Editing a minibinder against RecX

The starting design is a helical minibinder of 78 residues, modelled against the regulatory protein RecX from Pasteurellaceae.

Target sequence: MSSLAFNYIVNLLSRREYSEFELRNKMQEKNFSEEEIDDALSRCQAKNWQSDRRFSENYLNSRVQKGYGVGRIRQELRQLKGVSSDIIDEVLMESEIDWYEMAENLLRKKFPNYNEQQTPKMKQKIWQYMLSHGFRSDEFADLIGQNQSEWD

Starting binder sequence: MYSEETLEIMREQFRKYGLEEEYEEFVKENSGVLSEFLANPGDDDLFDKVVTALMRFLYNKFDDEEADEFLEAIFEEM

Predicted starting complex, target first:
Amino acid sequence: MSSLAFNYIVNLLSRREYSEFELRNKMQEKNFSEEEIDDALSRCQAKNWQSDRRFSENYLNSRVQKGYGVGRIRQELRQLKGVSSDIIDEVLMESEIDWYEMAENLLRKKFPNYNEQQTPKMKQKIWQYMLSHGFRSDEFADLIGQNQSEWD
Amino acid sequence: MYSEETLEIMREQFRKYGLEEEYEEFVKENSGVLSEFLANPGDDDLFDKVVTALMRFLYNKFDDEEADEFLEAIFEEM
């Protein structure tokens, strides 16, 4: 026989992956007691129906496909999704993502002429856009205007 | 200044979407980091902190899809 708390979590998890933090927040909004929440989460985790690691792996892949860099994804997982730093570090380390390639993919998509000569204003715009997506400057800076000699 | 221009772009995007009160709330809640950013134009670490504050604010106010769309609109103008 399922408790109301357990049934509620199972219904949420049937729709998508959730972090433990997200589930705790939703269950607190429904006024379940901490004991009910702990019991329901433990039961789901024992069955591997909830896993912060699996959530983080799926989240990482989804956000990479949307063009976000490692810095932003790390902050989202830690600060918005409540995933521990240890799990985040393991997931990122075990990923085989080439962040330099991801930076170039975003540049190519959003600034098709990024490798041509740029005005200082446009270079600043590209720079801020890439930083806002969580890329490090060493991942993209050398790509901006790299074909300048061909322009001369 | 690059930091002043960045914050003006943010303000105009909030205004364009009818979110002027939310912009004032954002500034009030994050006055410390915004002041540091204005005092140190060109500091990439402070820029990252401002973007982080903006993300946290928007994800708290809107669902993830709405927040993502608005963030992208802001970043495209920067």

The binder's helix 3 runs along the target, from W127, L131 and S132 across to R72, Q75, Q79 and L80. Helix 4 offers acidic side chains to the target's R63, K66, K81 and K110, while helix 1 reaches its K121, Q124 and Q128.

All structures and binding outcomes here are computed predictions, not measurements. Each mutant is made from, and compared with, the template, meaning the best design so far. Edits always name binder residues.

1. F47→M and R56→Q both alter helix 3, where F47 rests against the target's Q128, L131 and S132, and R56 hydrogen-bonds to its Q79. Is this mutant affinity-enhancing, affinity-reducing or neutral? Prediction: Strongly affinity-reducing. The binder cannot be placed reliably on the target, so its new contacts are unknown. Losing the aromatic ring may matter, but the two edits cannot be separated.

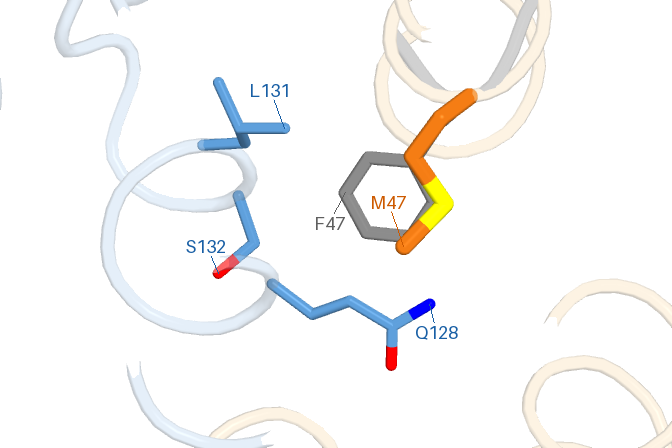
F47→M laid onto the template's pose near target Q128, L131 and S132, with the old side chain gray, the new one orange and target residues blue. Here and below, any dashes link polar atoms that lie close in one sampled model; only those that persist from model to model count as bonds in the text.

2. E5, in helix 1, forms a salt bridge with the target's K121. Will E5→K let the binder engage the target more strongly? Prediction: No, less strongly. The lysine finds no lasting partner, and the binder's F47 loses touch with target Q128. The cost may lie in that disturbed packing as much as in the lost bridge.

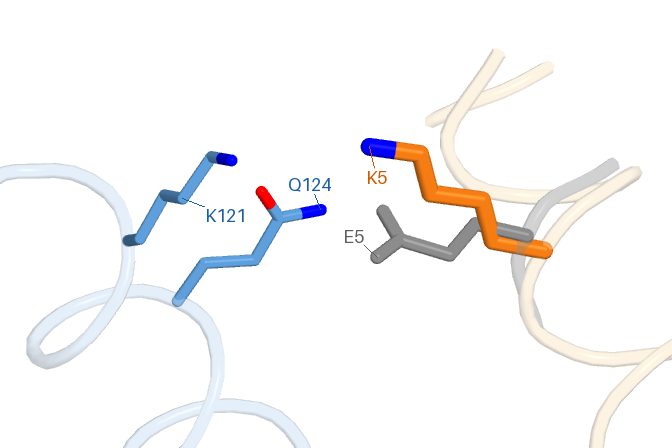
E5→K with target K121 and Q124.

3. V51, in helix 3, sits against the target's S132. Could V51→L weaken the interaction? Prediction: Yes, it likely weakens it. Leucine still meets S132, but the binder's E72 loses a hydrogen bond to target Y129, while its D48 gains one to target Q75. The longer side chain may shift the binder in a tight spot.

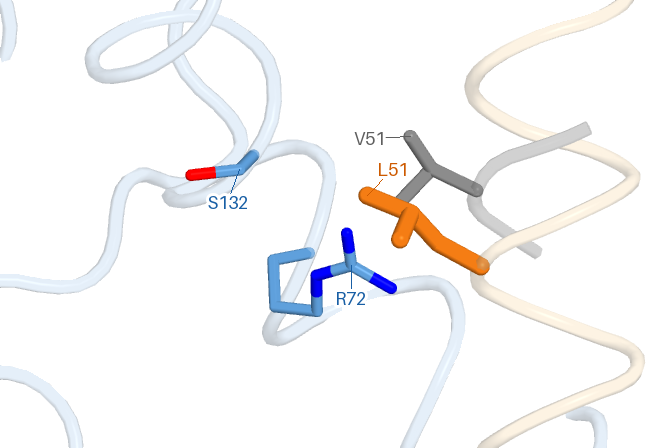
V51→L with target R72 and S132.

4. Y2, at the start of helix 1, lies against the target's Q124 and Q128. Does Y2→T reduce affinity? Prediction: Yes, affinity seems to decrease. Threonine makes no stable contact, and the binder's T6 loses its hydrogen bond to Q128, although the backbone of its M1 gains one to Q124. Helix 1's loosened hold on Q128 may be the cost.

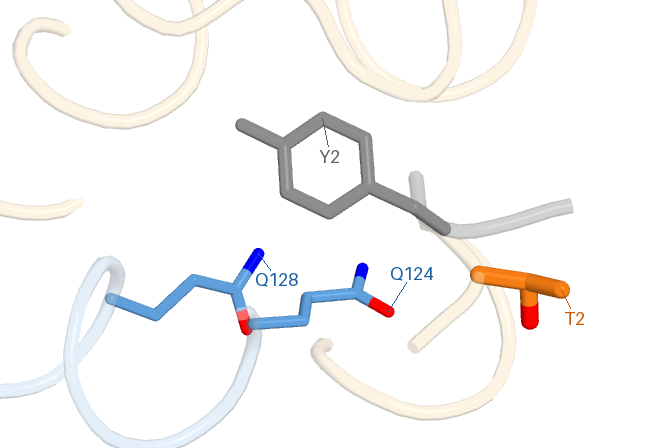
Y2→T with target Q124 and Q128.

5. In helix 4, D68 forms salt bridges with the target's R63 and K66, and E76 with its K110. What's the verdict on D68→E plus E76→R? Prediction: Unfavourable, with weaker binding. E68 keeps R63 and hydrogen-bonds to target Y68, but loses K66. R76 gives up K110 and only brushes target K125 and Y129. A positive charge probably suits these lysines poorly, though either edit could be responsible.

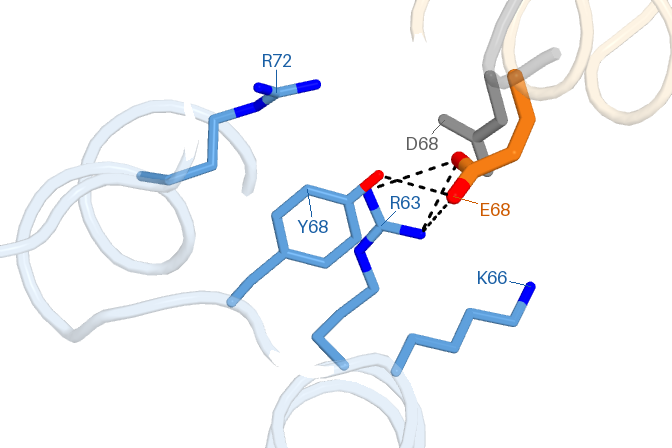
D68→E with target R63, K66, Y68 and R72.

6. D48, in helix 3, only grazes the target's L131. Is D48→V worth synthesizing for tighter binding? Prediction: Yes, the expected gain is large. Valine also just grazes L131, so contacts alone do not explain it. Plausibly, it spares the binder from holding a charge, partly stripped of water, beside a hydrophobic residue. This mutant becomes the template.

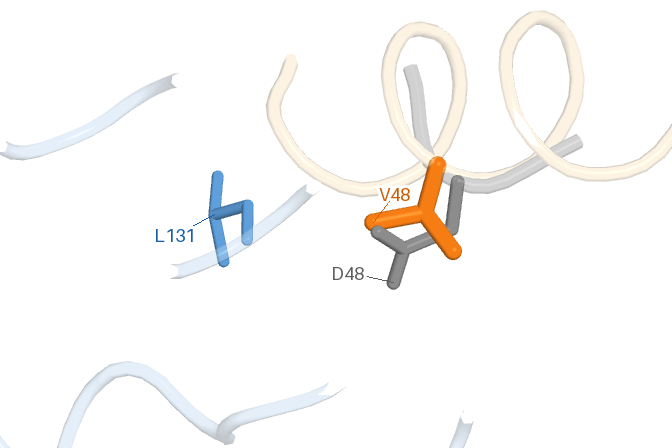
D48→V with target L131.

7. D44→L and V48→M sit a turn apart in helix 3. D44 lies against the target's W127 and L131 and hydrogen-bonds to W127, while V48 skims L131. How should this mutant be classified? Prediction: Strongly affinity-reducing. L44 keeps the packing without the hydrogen bond, and M48 presses on target L131 and S132. The binder's Y2 and T6 both lose Q128. The missing bond, the extra bulk or both may unsettle this end of the interface.

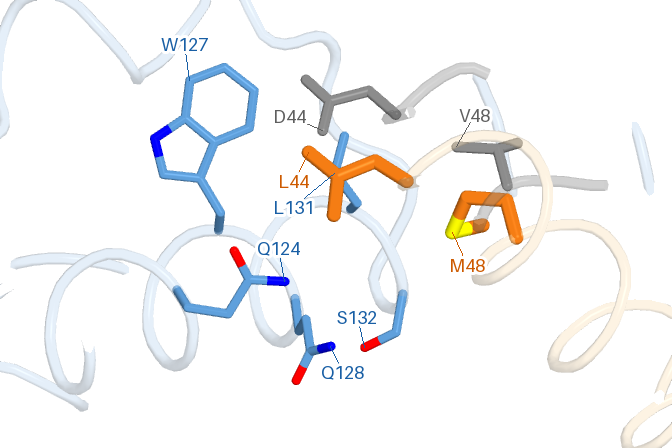
D44→L and V48→M with target Q124, W127, Q128, L131 and S132.

8. F47 covers the target's Q128, L131 and S132. Will F47→Q let the binder engage more strongly? Prediction: No, far less strongly. Glutamine hydrogen-bonds to S132 and to both the backbone and side chain of Q128, but the ring's packing is gone, and the binder's E72 no longer rests on target Y129. Polar bonds apparently cannot replace a broad aromatic surface here.

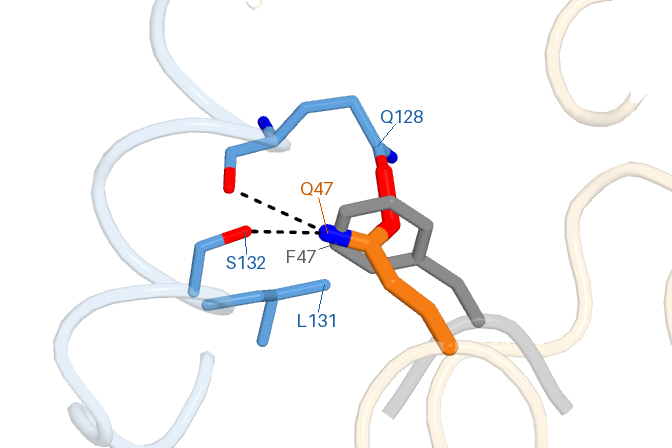
F47→Q with target Q128, L131 and S132.

9. E29, in helix 2, has no regular target contact, while F75, in helix 4, nestles against the target's Y129, S132 and H133. Could E29→Q with F75→Y weaken the interaction? Prediction: Unlikely; it should stay similar. Q29 stays clear of the target, and Y75 keeps the ring contacts and hydrogen-bonds to target R72. The binder's M55 gains target L80, but its D68 nears the like-charged target E76, so small effects may cancel. Neither edit is kept.

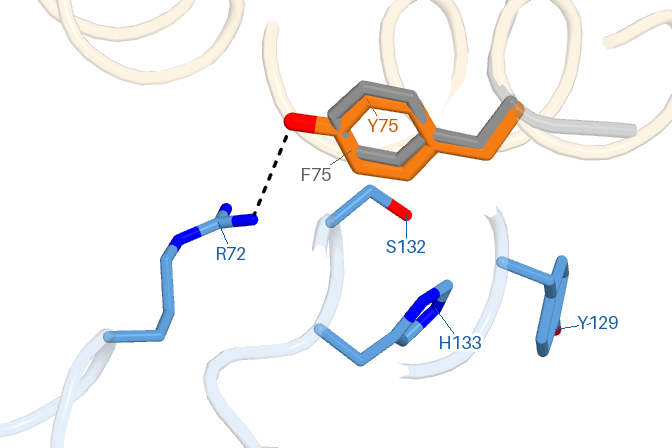
F75→Y with target R72, Y129, S132 and H133.

10. F47→Y adds a hydroxyl to the ring lying on the target's Q128, L131 and S132. Does it reduce affinity? Prediction: No, affinity seems steady. Tyrosine preserves the packing and adds a hydrogen bond to the backbone of Q128. The ring seems to be what counts, and the template keeps phenylalanine.

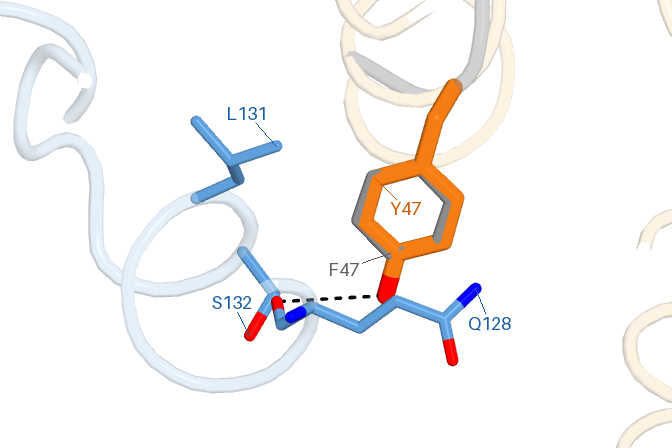
F47→Y with target Q128, L131 and S132.

11. In this template, Y2 leans on the target's Q124 and Q128 and hydrogen-bonds to Q128, which F47 also touches along with L131 and S132. What's the verdict on Y2→T plus F47→N? Prediction: Very unfavourable, with much weaker binding. No trustworthy bound arrangement emerges. Both edits remove rings from around Q128, which fits the earlier setbacks at each position, though their shares are unknown.

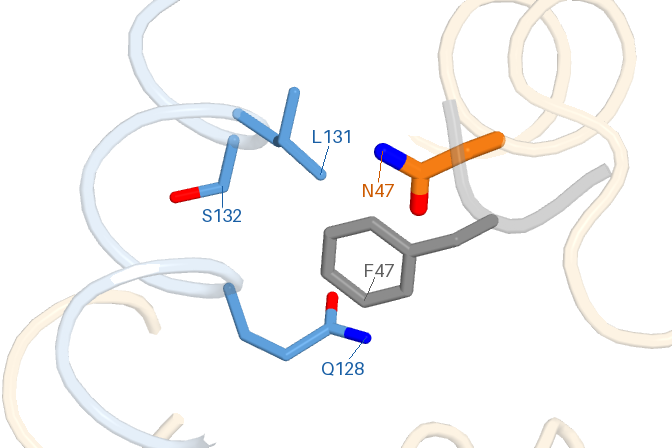
F47→N with target Q128, L131 and S132.

12. D44 hydrogen-bonds to the target's W127 and contacts L131, and the binder's E76 pairs with target K110. Is D44→E with E76→H worth synthesizing? Prediction: No, it probably binds worse. E44 still touches W127 and L131, but its hydrogen bond moves to target S137. H76 loses the salt bridge and hardly reaches target Y129, and the binder's Y2 lets go of Q128. Either lost polar link could account for the decline.

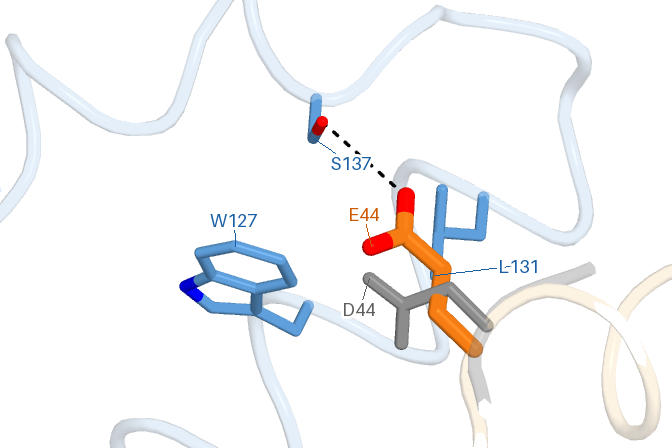
D44→E with target W127, L131 and S137.

13. In the current template, R56 in helix 3 makes only glancing contact with the target's Q79 and L80. Is R56→I affinity-enhancing, affinity-reducing or neutral? Prediction: Affinity-enhancing. Isoleucine settles against Q79 and the binder's M55 gains target Q75, although its D68 approaches the acidic target E76. A compact hydrophobic group probably fits better than a long, flexible, charged one. The template now carries V48 and I56.

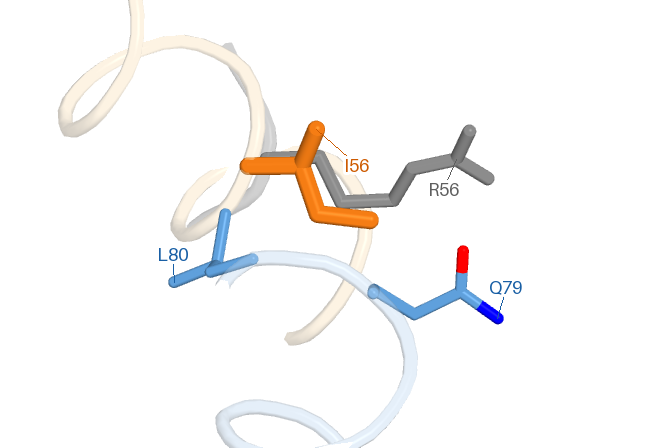
R56→I with target Q79 and L80.

14. Y2 now touches only the target's Q124. Will Y2→N let the binder engage more strongly? Prediction: No, about as strongly. Asparagine has no persistent contact. Tyrosine is already off Q128 in this template, which may be why removing it costs less than threonine did earlier. Y2 stays.

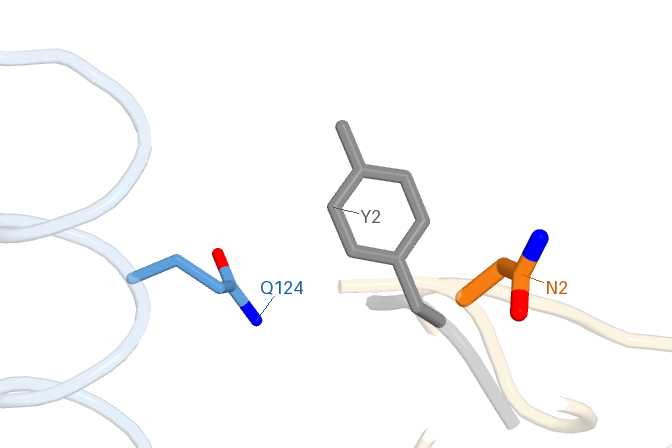
Y2→N with target Q124.

15. In helix 3, V51 contacts the target's S132, while Y59 hydrogen-bonds to its R63 and lies on L80. Could V51→S with Y59→H weaken the interaction? Prediction: Unlikely; it should strengthen it. S51 keeps S132, and H59 keeps L80 without the bond to R63. Smaller side chains may let the helix seat more comfortably, consistent with leucine's poor showing at 51, but neither edit can be credited alone. Both join the template.

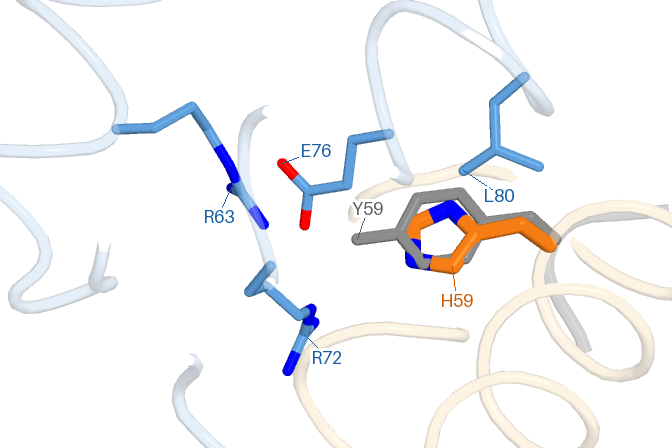
Y59→H with target R63, R72, E76 and L80.

16. E5 still forms its salt bridge with the target's K121. Does E5→R reduce affinity? Prediction: No, affinity seems steady, even though arginine puts a positive charge close to K121. The bridge therefore looks dispensable in this template, and charge reversal alone is an incomplete explanation for the earlier lysine result. E5 is retained.

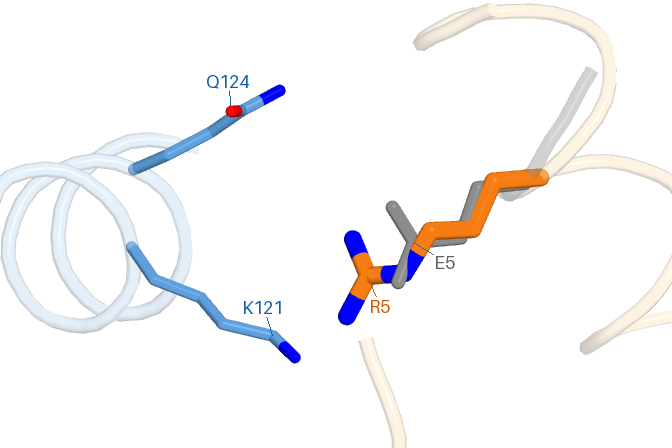
E5→R with target K121 and Q124.

17. The binder's E76 forms a salt bridge with target K110 and a backbone hydrogen bond to K125. M78, in the terminal loop, brushes target K125 and Q128. What's the verdict on E76→S plus M78→F? Prediction: Neutral, with binding about unchanged. S76 hydrogen-bonds to K110 and keeps the backbone link, while F78 rests on Q128. Serine may be an adequate substitute, or the new ring may offset a loss. Neither edit carries forward.

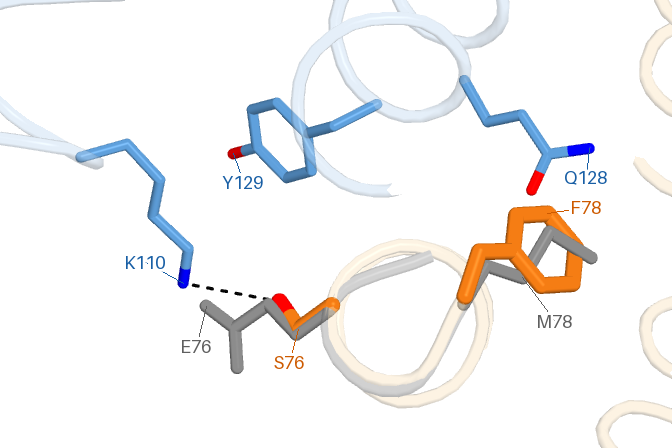
E76→S and M78→F with target K110, Q128 and Y129.

18. V48 now sits against the target's L131, and F75 against its Y129, S132 and H133. Is V48→L with F75→Y worth synthesizing? Prediction: No, it probably binds worse. Both keep their contacts and Y75 again hydrogen-bonds to target R72, but the binder's F47 and S51 lose S132. Since Y75 was tolerated in an earlier pair, crowding by leucine is the likelier cause, though it is not isolated.

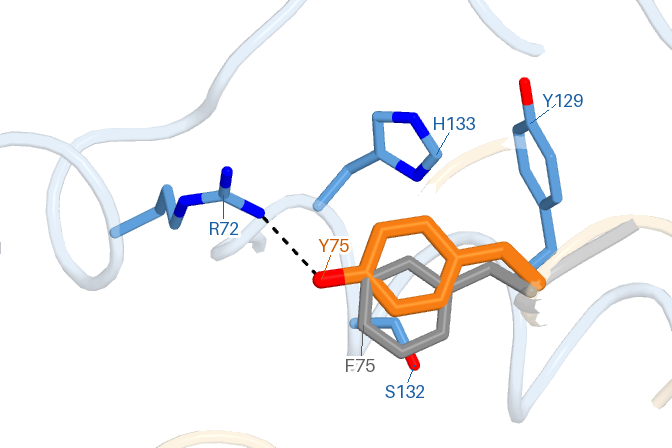
F75→Y with target R72, Y129, S132 and H133.

19. F47 lies on the target's Q128, L131 and S132, and H59 on its L80. How should F47→Y with H59→L be classified? Prediction: Affinity-reducing. Y47 keeps its packing and bonds to the Q128 backbone, and L59 touches target E76 and L80. The binder's I56 gains L80, but its M55 loses both Q75 and L80. As Y47 alone was neutral in an earlier template, suspicion falls on leucine displacing M55.

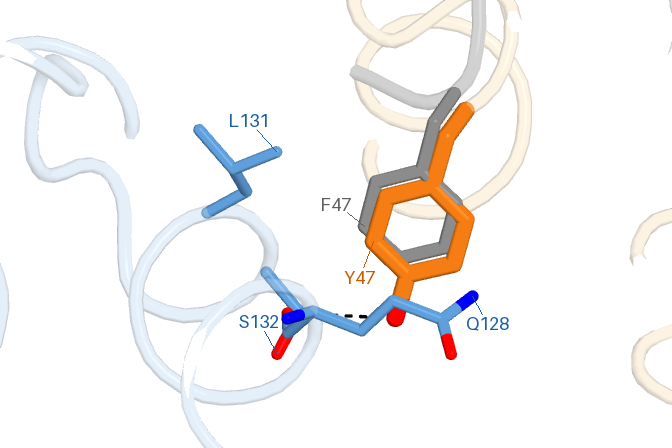
F47→Y with target Q128, L131 and S132.

The best design overall is mutant 15, carrying D48→V, V51→S, R56→I and Y59→H. It is predicted to bind far better than the starting design, with a confidently modelled interface.

Final binder sequence: MYSEETLEIMREQFRKYGLEEEYEEFVKENSGVLSEFLANPGDDDLFVKVSTALMIFLHNKFDDEEADEFLEAIFEEM

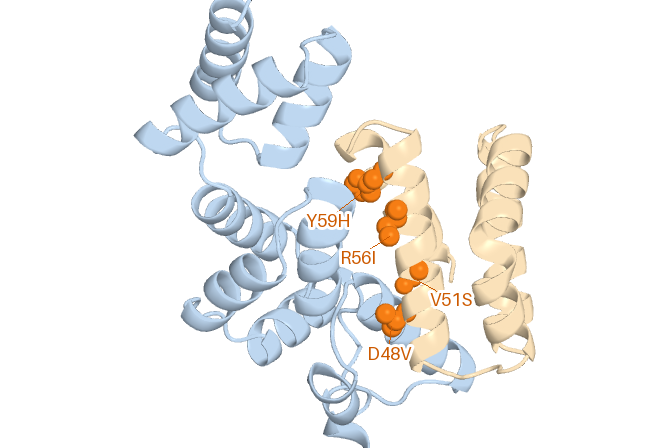
The final complex, with the target pale blue, the binder pale orange and side chains that differ from the start as orange spheres.

What does RecX want from a binder? The predictions favor an aromatic ring at binder position 47, either phenylalanine or tyrosine, over the target's Q128, L131 and S132. They favor compact hydrophobic side chains nearby: valine at 48 beside target L131, and isoleucine at 56 against target Q79. Serine at 51 and histidine at 59 are favored as a pair. The binder's M55, never edited, spans target R72, Q75, E76 and L80.

Around this core, the modelled interface keeps the binder's D44 bonded to target W127 and an aromatic residue at 75 against target Y129, S132 and H133. Helix 4 supplies acids for the target's basic residues: D64 for K81, D68 for R63 and R72, and E72 and E76 for K110. Helix 1 appears more tolerant at positions 2 and 5 in the later templates.

The predictions argue against losing the ring at 47 or enlarging 51. On evidence from paired edits only, they also discourage larger residues at 48, replacing D44, leucine at 59, and arginine or histidine at 76. An added hydrogen bond offers no expected benefit if the packing around it suffers.